User: An arginine on one of the target's helices sits at the heart of this site, flanked by acidic and aromatic side chains from the binder. The target is a DUF6262 family protein from Clostridia, possibly just one domain, and the binder is a 93-residue minibinder.

Target: MKRELPPALIQKQEQMRQQTIEKVLRAMEDLKAEGCRINIKNLMVYSGLSRSVFAKPHVRNLIQGHLAAKEQKTTPKRRVVRKNQQEEIAVYISKIDRLSEENEQLKKECELLRGRLFLLMNKMDR

Starting binder: SPLPDEKKIEAMWEIVYGAMDIGEDAIDRAKRRGRLSEAEAERIMDEAERIAERGVARLLERHGPPSEEFRRQMREAKREIRAQIREAYEDAQ

How do they meet?

Advisor: All structures and outcomes here are computed, not measured. The binder's first helix supplies most of the interface, with Glu14, Tyr17 and Asp21 surrounding that arginine, the target's Arg51.

User: Take W13R, M20Q and D25Q. Binder Trp13 packs against target Ala55 and Arg60, Met20 grazes target Ile40, and Asp25 has no steady partner. Does this mutant impair binding?

Advisor: Yes, predicted binding is severely impaired, with no reliable pose. Replacing a broad ring with a positive charge beside Arg60 is a plausible cause, though the edits come together.

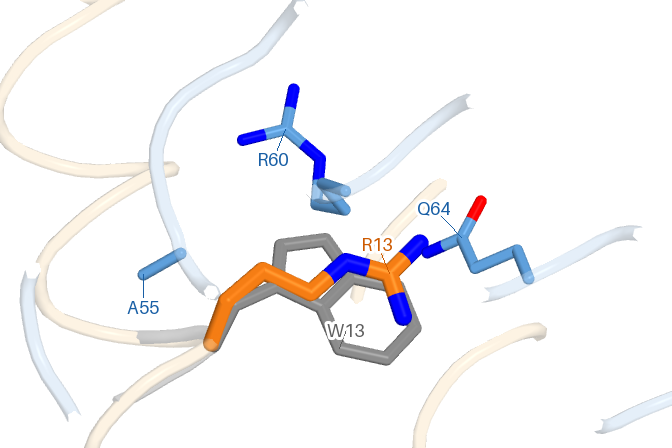
W13R beside target Ala55, Arg60 and Gln64, with the old side chain gray, the new one orange and target residues blue. Only one of the repeated predictions is pictured each time, with dashes for its possible hydrogen bonds; a bond that most other predictions lack is treated as absent in the text.

User: Binder Arg32 lies near a like charge, target Arg79. Does R32E reduce binding?

Advisor: Yes, the prediction is weaker and the pose uncertain. Glutamate ought to relieve repulsion, so the contacts don't explain this.

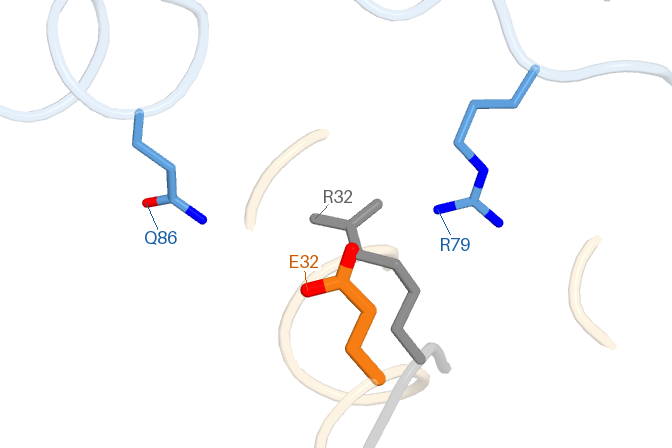
R32E with target Arg79 and Gln86.

User: Binder Arg58 only brushes target Ser100. Is R58T an upgrade or a downgrade?

Advisor: Neither; a sideways move in the prediction, and not kept. Thr58 has no lasting contact, and the shifted pose loses the salt bridge from binder Glu6 to target Arg60, which seems dispensable.

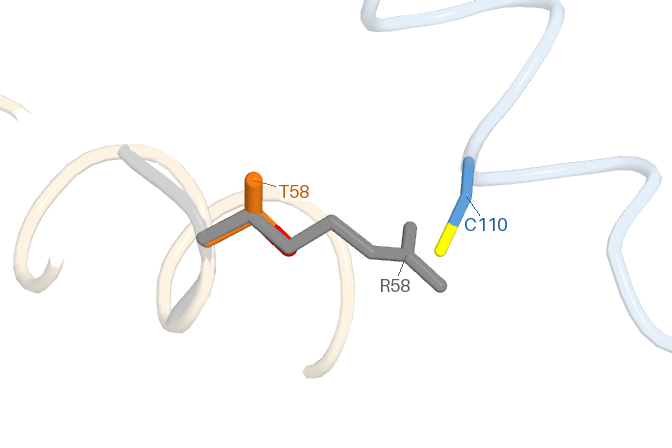
R58T with target Cys110.

User: Binder Glu14 rests on target Arg51 and Ser52. Is E14P a gain or a loss?

Advisor: Seemingly a large loss, with no dependable pose predicted. Proline lacks a backbone NH and probably distorts the main binding helix, besides removing an acid near Arg51.

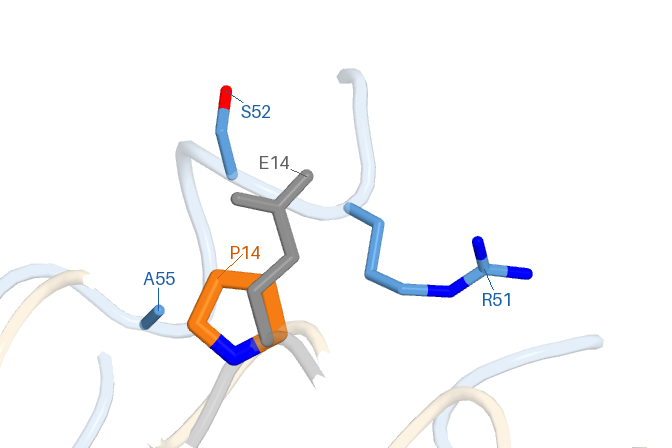
E14P with target Arg51, Ser52 and Ala55.

User: Consider D28T, Q73N and A88G. Binder Asp28 salt-bridges target Arg37, and packs and hydrogen-bonds with target Arg79. Gln73 and Ala88 skim target Arg60 and Arg37, respectively. Does the grip weaken or strengthen?

Advisor: The modelled grip weakens, and placement becomes uncertain. Losing the acid or loosening a helix with glycine could each contribute.

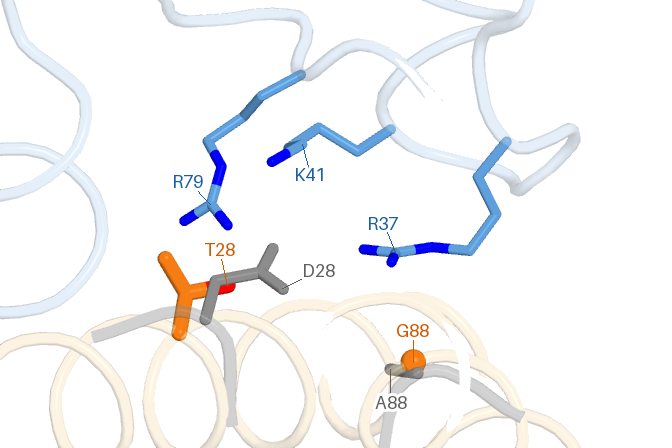
D28T and A88G with target Arg37, Lys41 and Arg79.

User: What about E10M, Y17P and E87R? Binder Glu10 lies on target Lys56 and Pro57. Tyr17 packs against target Ile40, Arg51, Phe54 and Ala55, hydrogen-bonding to Phe54's backbone. Glu87 has no steady partner. Is affinity enhanced?

Advisor: No, predicted affinity is greatly diminished, with no credible pose. Swapping the central aromatic ring for a helix breaker is the leading suspect, but that edit isn't isolated.

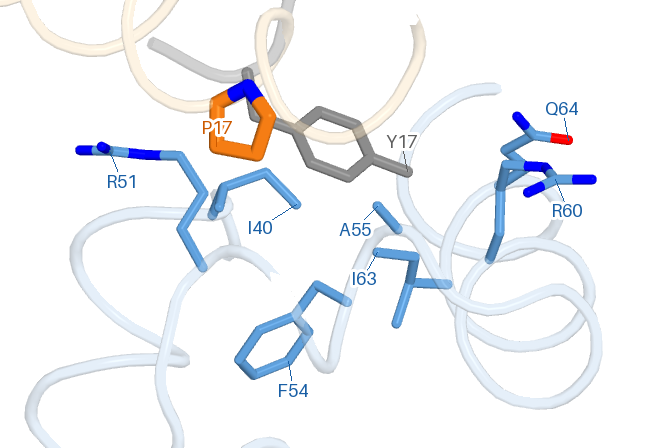
Y17P with target Ile40, Arg51, Phe54 and Ala55.

User: Binder Glu61 makes no lasting target contact. Does E61G impair binding?

Advisor: No, predicted binding is left intact, though the pose shifts. Gly61 also lacks a partner, which may explain the tolerance. The starting binder remains the best design so far.

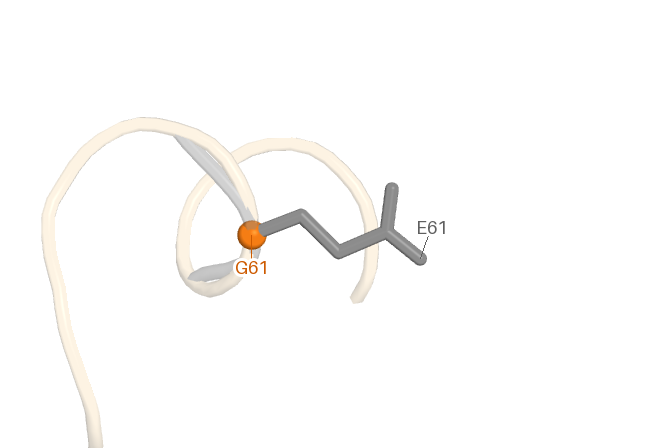
E61G, with no target residue close enough to draw.

User: Binder Glu87, on the third helix, has no steady partner either. Does E87D alone reduce binding?

Advisor: No, it increases predicted binding and becomes the best design so far. In a shifted pose, Asp87 salt-bridges target Arg37 and packs on target Ala68. Binder Glu24, Gln84 and Asp91 also engage Arg37, so the shorter side chain may let both helices gather around it.

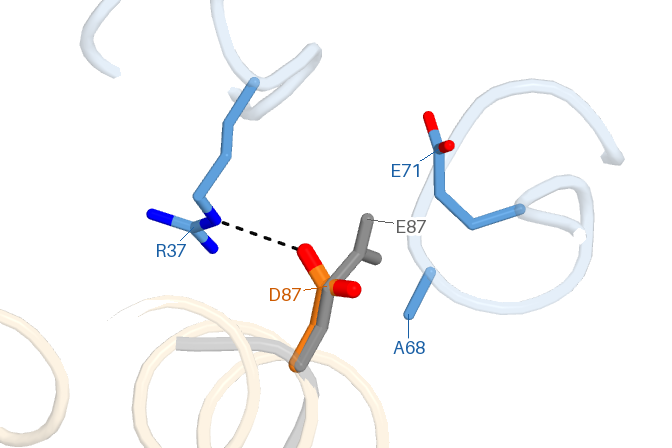
E87D with target Arg37, Ala68 and Glu71.

User: On that design, try W13R, R35E and E76L. Binder Trp13 still covers target Ala55 and Arg60, Arg35 has no regular contact, and Glu76 hydrogen-bonds to target Gln64. Upgrade or downgrade?

Advisor: A steep predicted downgrade, without a trustworthy pose. Both mutants containing W13R fare badly, suggesting the ring matters, although each carries other edits.

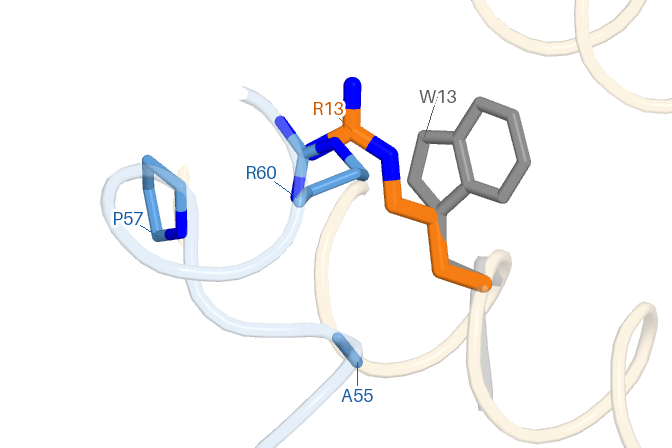
W13R with target Ala55, Pro57 and Arg60.

User: Binder Gly18 is just within reach of target Arg51. Is G18E a gain or a loss?

Advisor: Seemingly a loss, by the prediction. Glu18 does salt-bridge Arg51, but the pose moves. Binder Asp21 already pairs with that arginine, so another acid may crowd the existing ones.

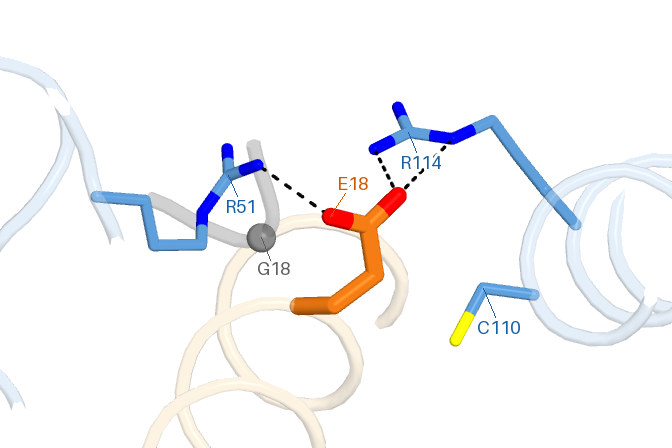
G18E with target Arg51, Cys110 and Arg114.

User: Binder Arg43, on the second helix, has no steady target contact. Does R43A weaken or strengthen the grip?

Advisor: It weakens the predicted grip. The pose shifts and Ala43 likewise has no partner, so the contacts offer no explanation.

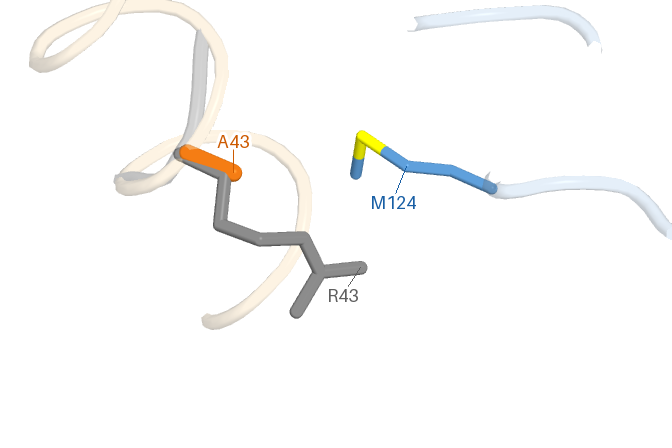
R43A with target Met124.

User: Take R29A, E40V and D87S. Binder Arg29 and Glu40 lack steady partners, while Asp87 pairs with target Arg37 and touches target Ala68. Is affinity enhanced over the best design so far?

Advisor: Yes, predicted affinity is enhanced, and these edits are carried forward. Ala29 and Val40 remain without partners. Ser87 hydrogen-bonds to Arg37 and packs on target Ala69, while binder Asp91 now salt-bridges Arg37. As the pose adjusts, binder Asp21 gains a hydrogen bond to target Lys41's backbone, Tyr17 loses its bond to target Phe54, and Arg32 nears target Arg79. A small polar residue apparently suffices at 87, though no single edit can be credited.

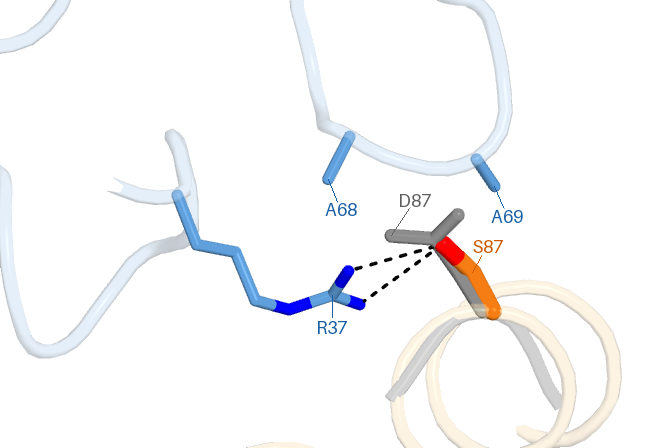
D87S with target Arg37, Ala68 and Ala69.

User: Consider E10W, E24W and R33D. Binder Glu10 sits on target Lys56 and Pro57, Glu24 salt-bridges target Arg37 and hydrogen-bonds to target Asn39, and Arg33 grazes target Asp97. Is binding impaired?

Advisor: Yes, heavily in the prediction, which finds no convincing pose. Bulky rings probably suit these basic, polar patches poorly, but the edits' effects can't be separated.

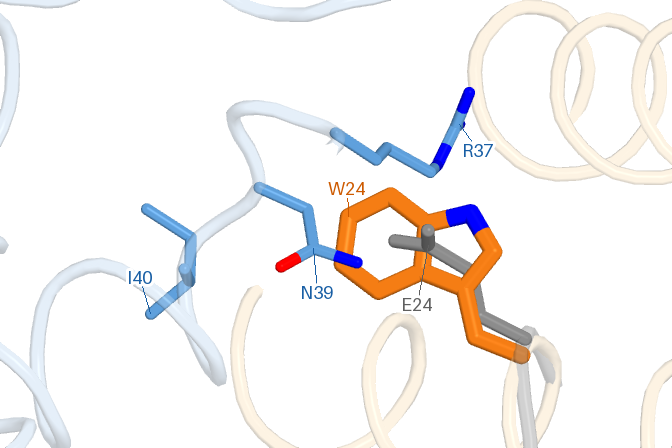
E24W with target Arg37, Asn39 and Ile40.

User: What about E6M, G18Y and I22R? Binder Glu6 and Ile22 have no steady partners here, and Gly18 lightly touches target Arg51. Is binding reduced?

Advisor: No, predicted binding increases, making this the best design so far. The pose shifts, Tyr18 packs on Arg51, and Met6 has no lasting contact. Arg22 brings a like charge near Arg51, apparently tolerably. A ring may complement the arginine's flat face better than glutamate does, though G18Y isn't tested alone.

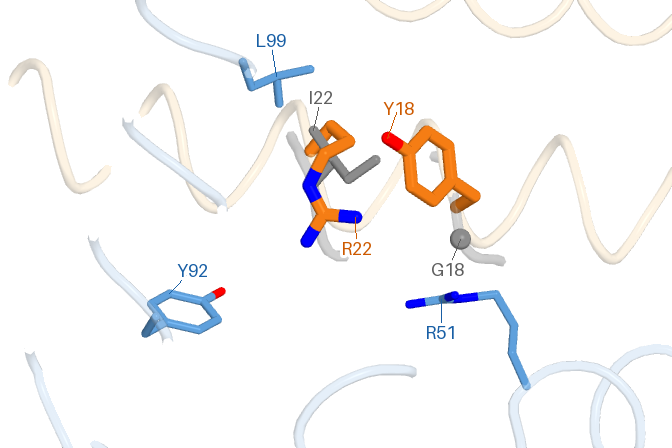
G18Y and I22R with target Arg51, Tyr92 and Leu99.

User: Binder Asp21 salt-bridges target Arg51, packs on target Lys41 and hydrogen-bonds to its backbone. Is D21S an upgrade or a downgrade?

Advisor: A predicted downgrade. Ser21 merely brushes target Ile40 and Lys41, and binder Arg22 leaves Arg51's vicinity as the pose moves. Serine probably lacks the charge and reach to hold both partners.

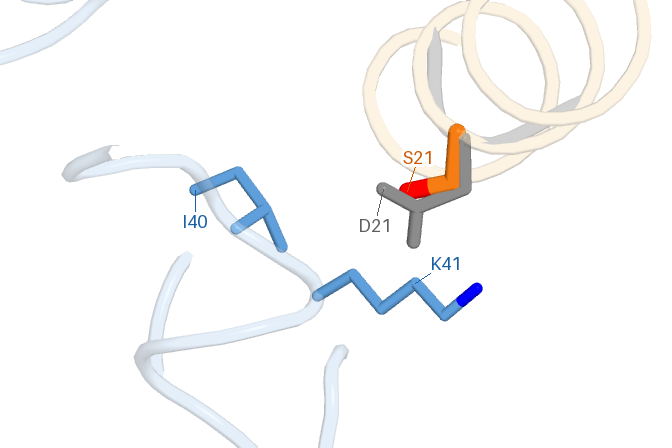
D21S with target Ile40 and Lys41.

User: Try E10M, E14D and R33W. Binder Glu10 contacts target Lys56 and Pro57, Glu14 contacts target Arg51 and Ser52, and Arg33 now has no steady partner. Gain or loss?

Advisor: Seemingly a major loss, with no reliable pose predicted. Methionine removes an acid beside Lys56, and aspartate shortens the reach toward Arg51. Either could matter, as could the new tryptophan.

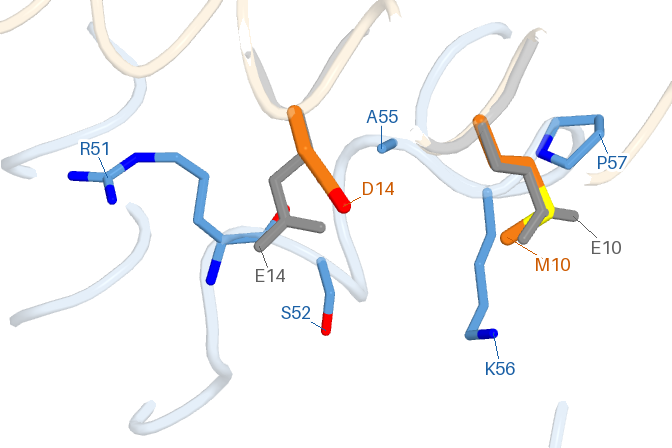
E10M and E14D with target Arg51, Ser52, Lys56 and Pro57.

User: Binder Glu24 pairs with target Arg37, and packs and hydrogen-bonds with target Asn39. Does E24K weaken or strengthen the grip?

Advisor: It weakens the modelled grip drastically, leaving the pose unresolved. Lysine likely turns attraction to Arg37 into repulsion. The mutant containing E24W also fits a need for an acid here.

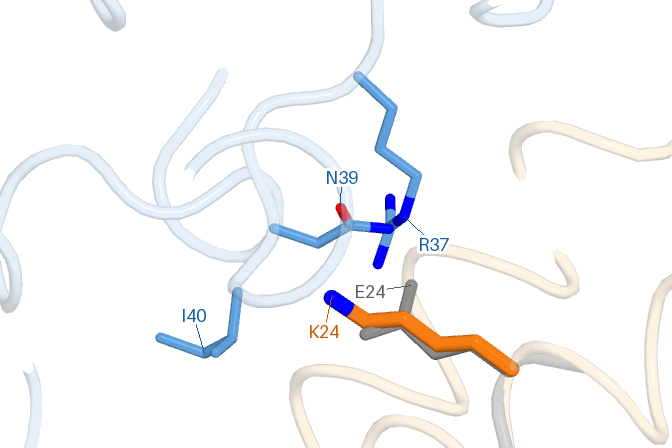
E24K with target Arg37, Asn39 and Ile40.

User: Which design comes out best overall?

Advisor: The one carrying E6M, G18Y, I22R, R29A, E40V and E87S. It is predicted to bind far better than the start, with a confidently modelled interface.

Final binder: SPLPDMKKIEAMWEIVYYAMDRGEDAIDAAKRRGRLSEAVAERIMDEAERIAERGVARLLERHGPPSEEFRRQMREAKREIRAQIRSAYEDAQ

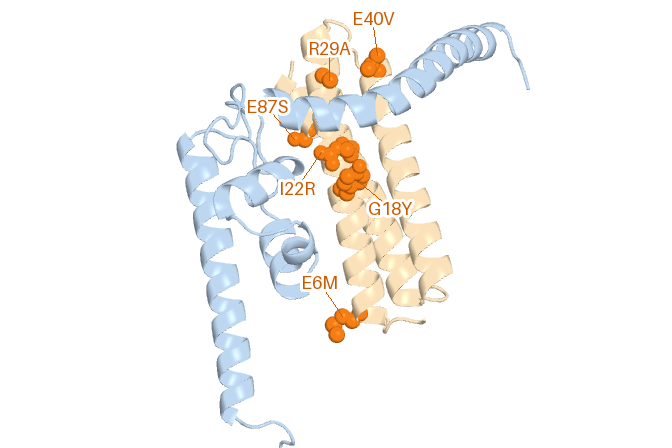
The whole final complex, with the target pale blue, the binder pale orange and side chains that differ from the start as orange spheres.

User: What does this target want from a binder?

Advisor: The predictions favor an unbroken first helix presenting acids and aromatic rings to a basic surface. Single edits best support binder Asp21, against target Arg51 and Lys41, and Glu24, against target Arg37 and Asn39. Less directly, they favor keeping Glu10 and Glu14, with Trp13 and Tyr17 over target Ala55 and Arg60, and Tyr18 on Arg51.

On the binder's third helix, they favor a short polar residue at 87, joining Gln84 and Asp91 around Arg37. Binder Asp25 and Glu80 add modelled salt bridges to target Lys41 and Lys70, respectively.

They argue against proline in the binding helix, lysine at 24, serine at 21, glutamate at 18 or 32, and probably arginine at 13. Nor is a residue without target contacts always free to change, as binder Arg43 shows.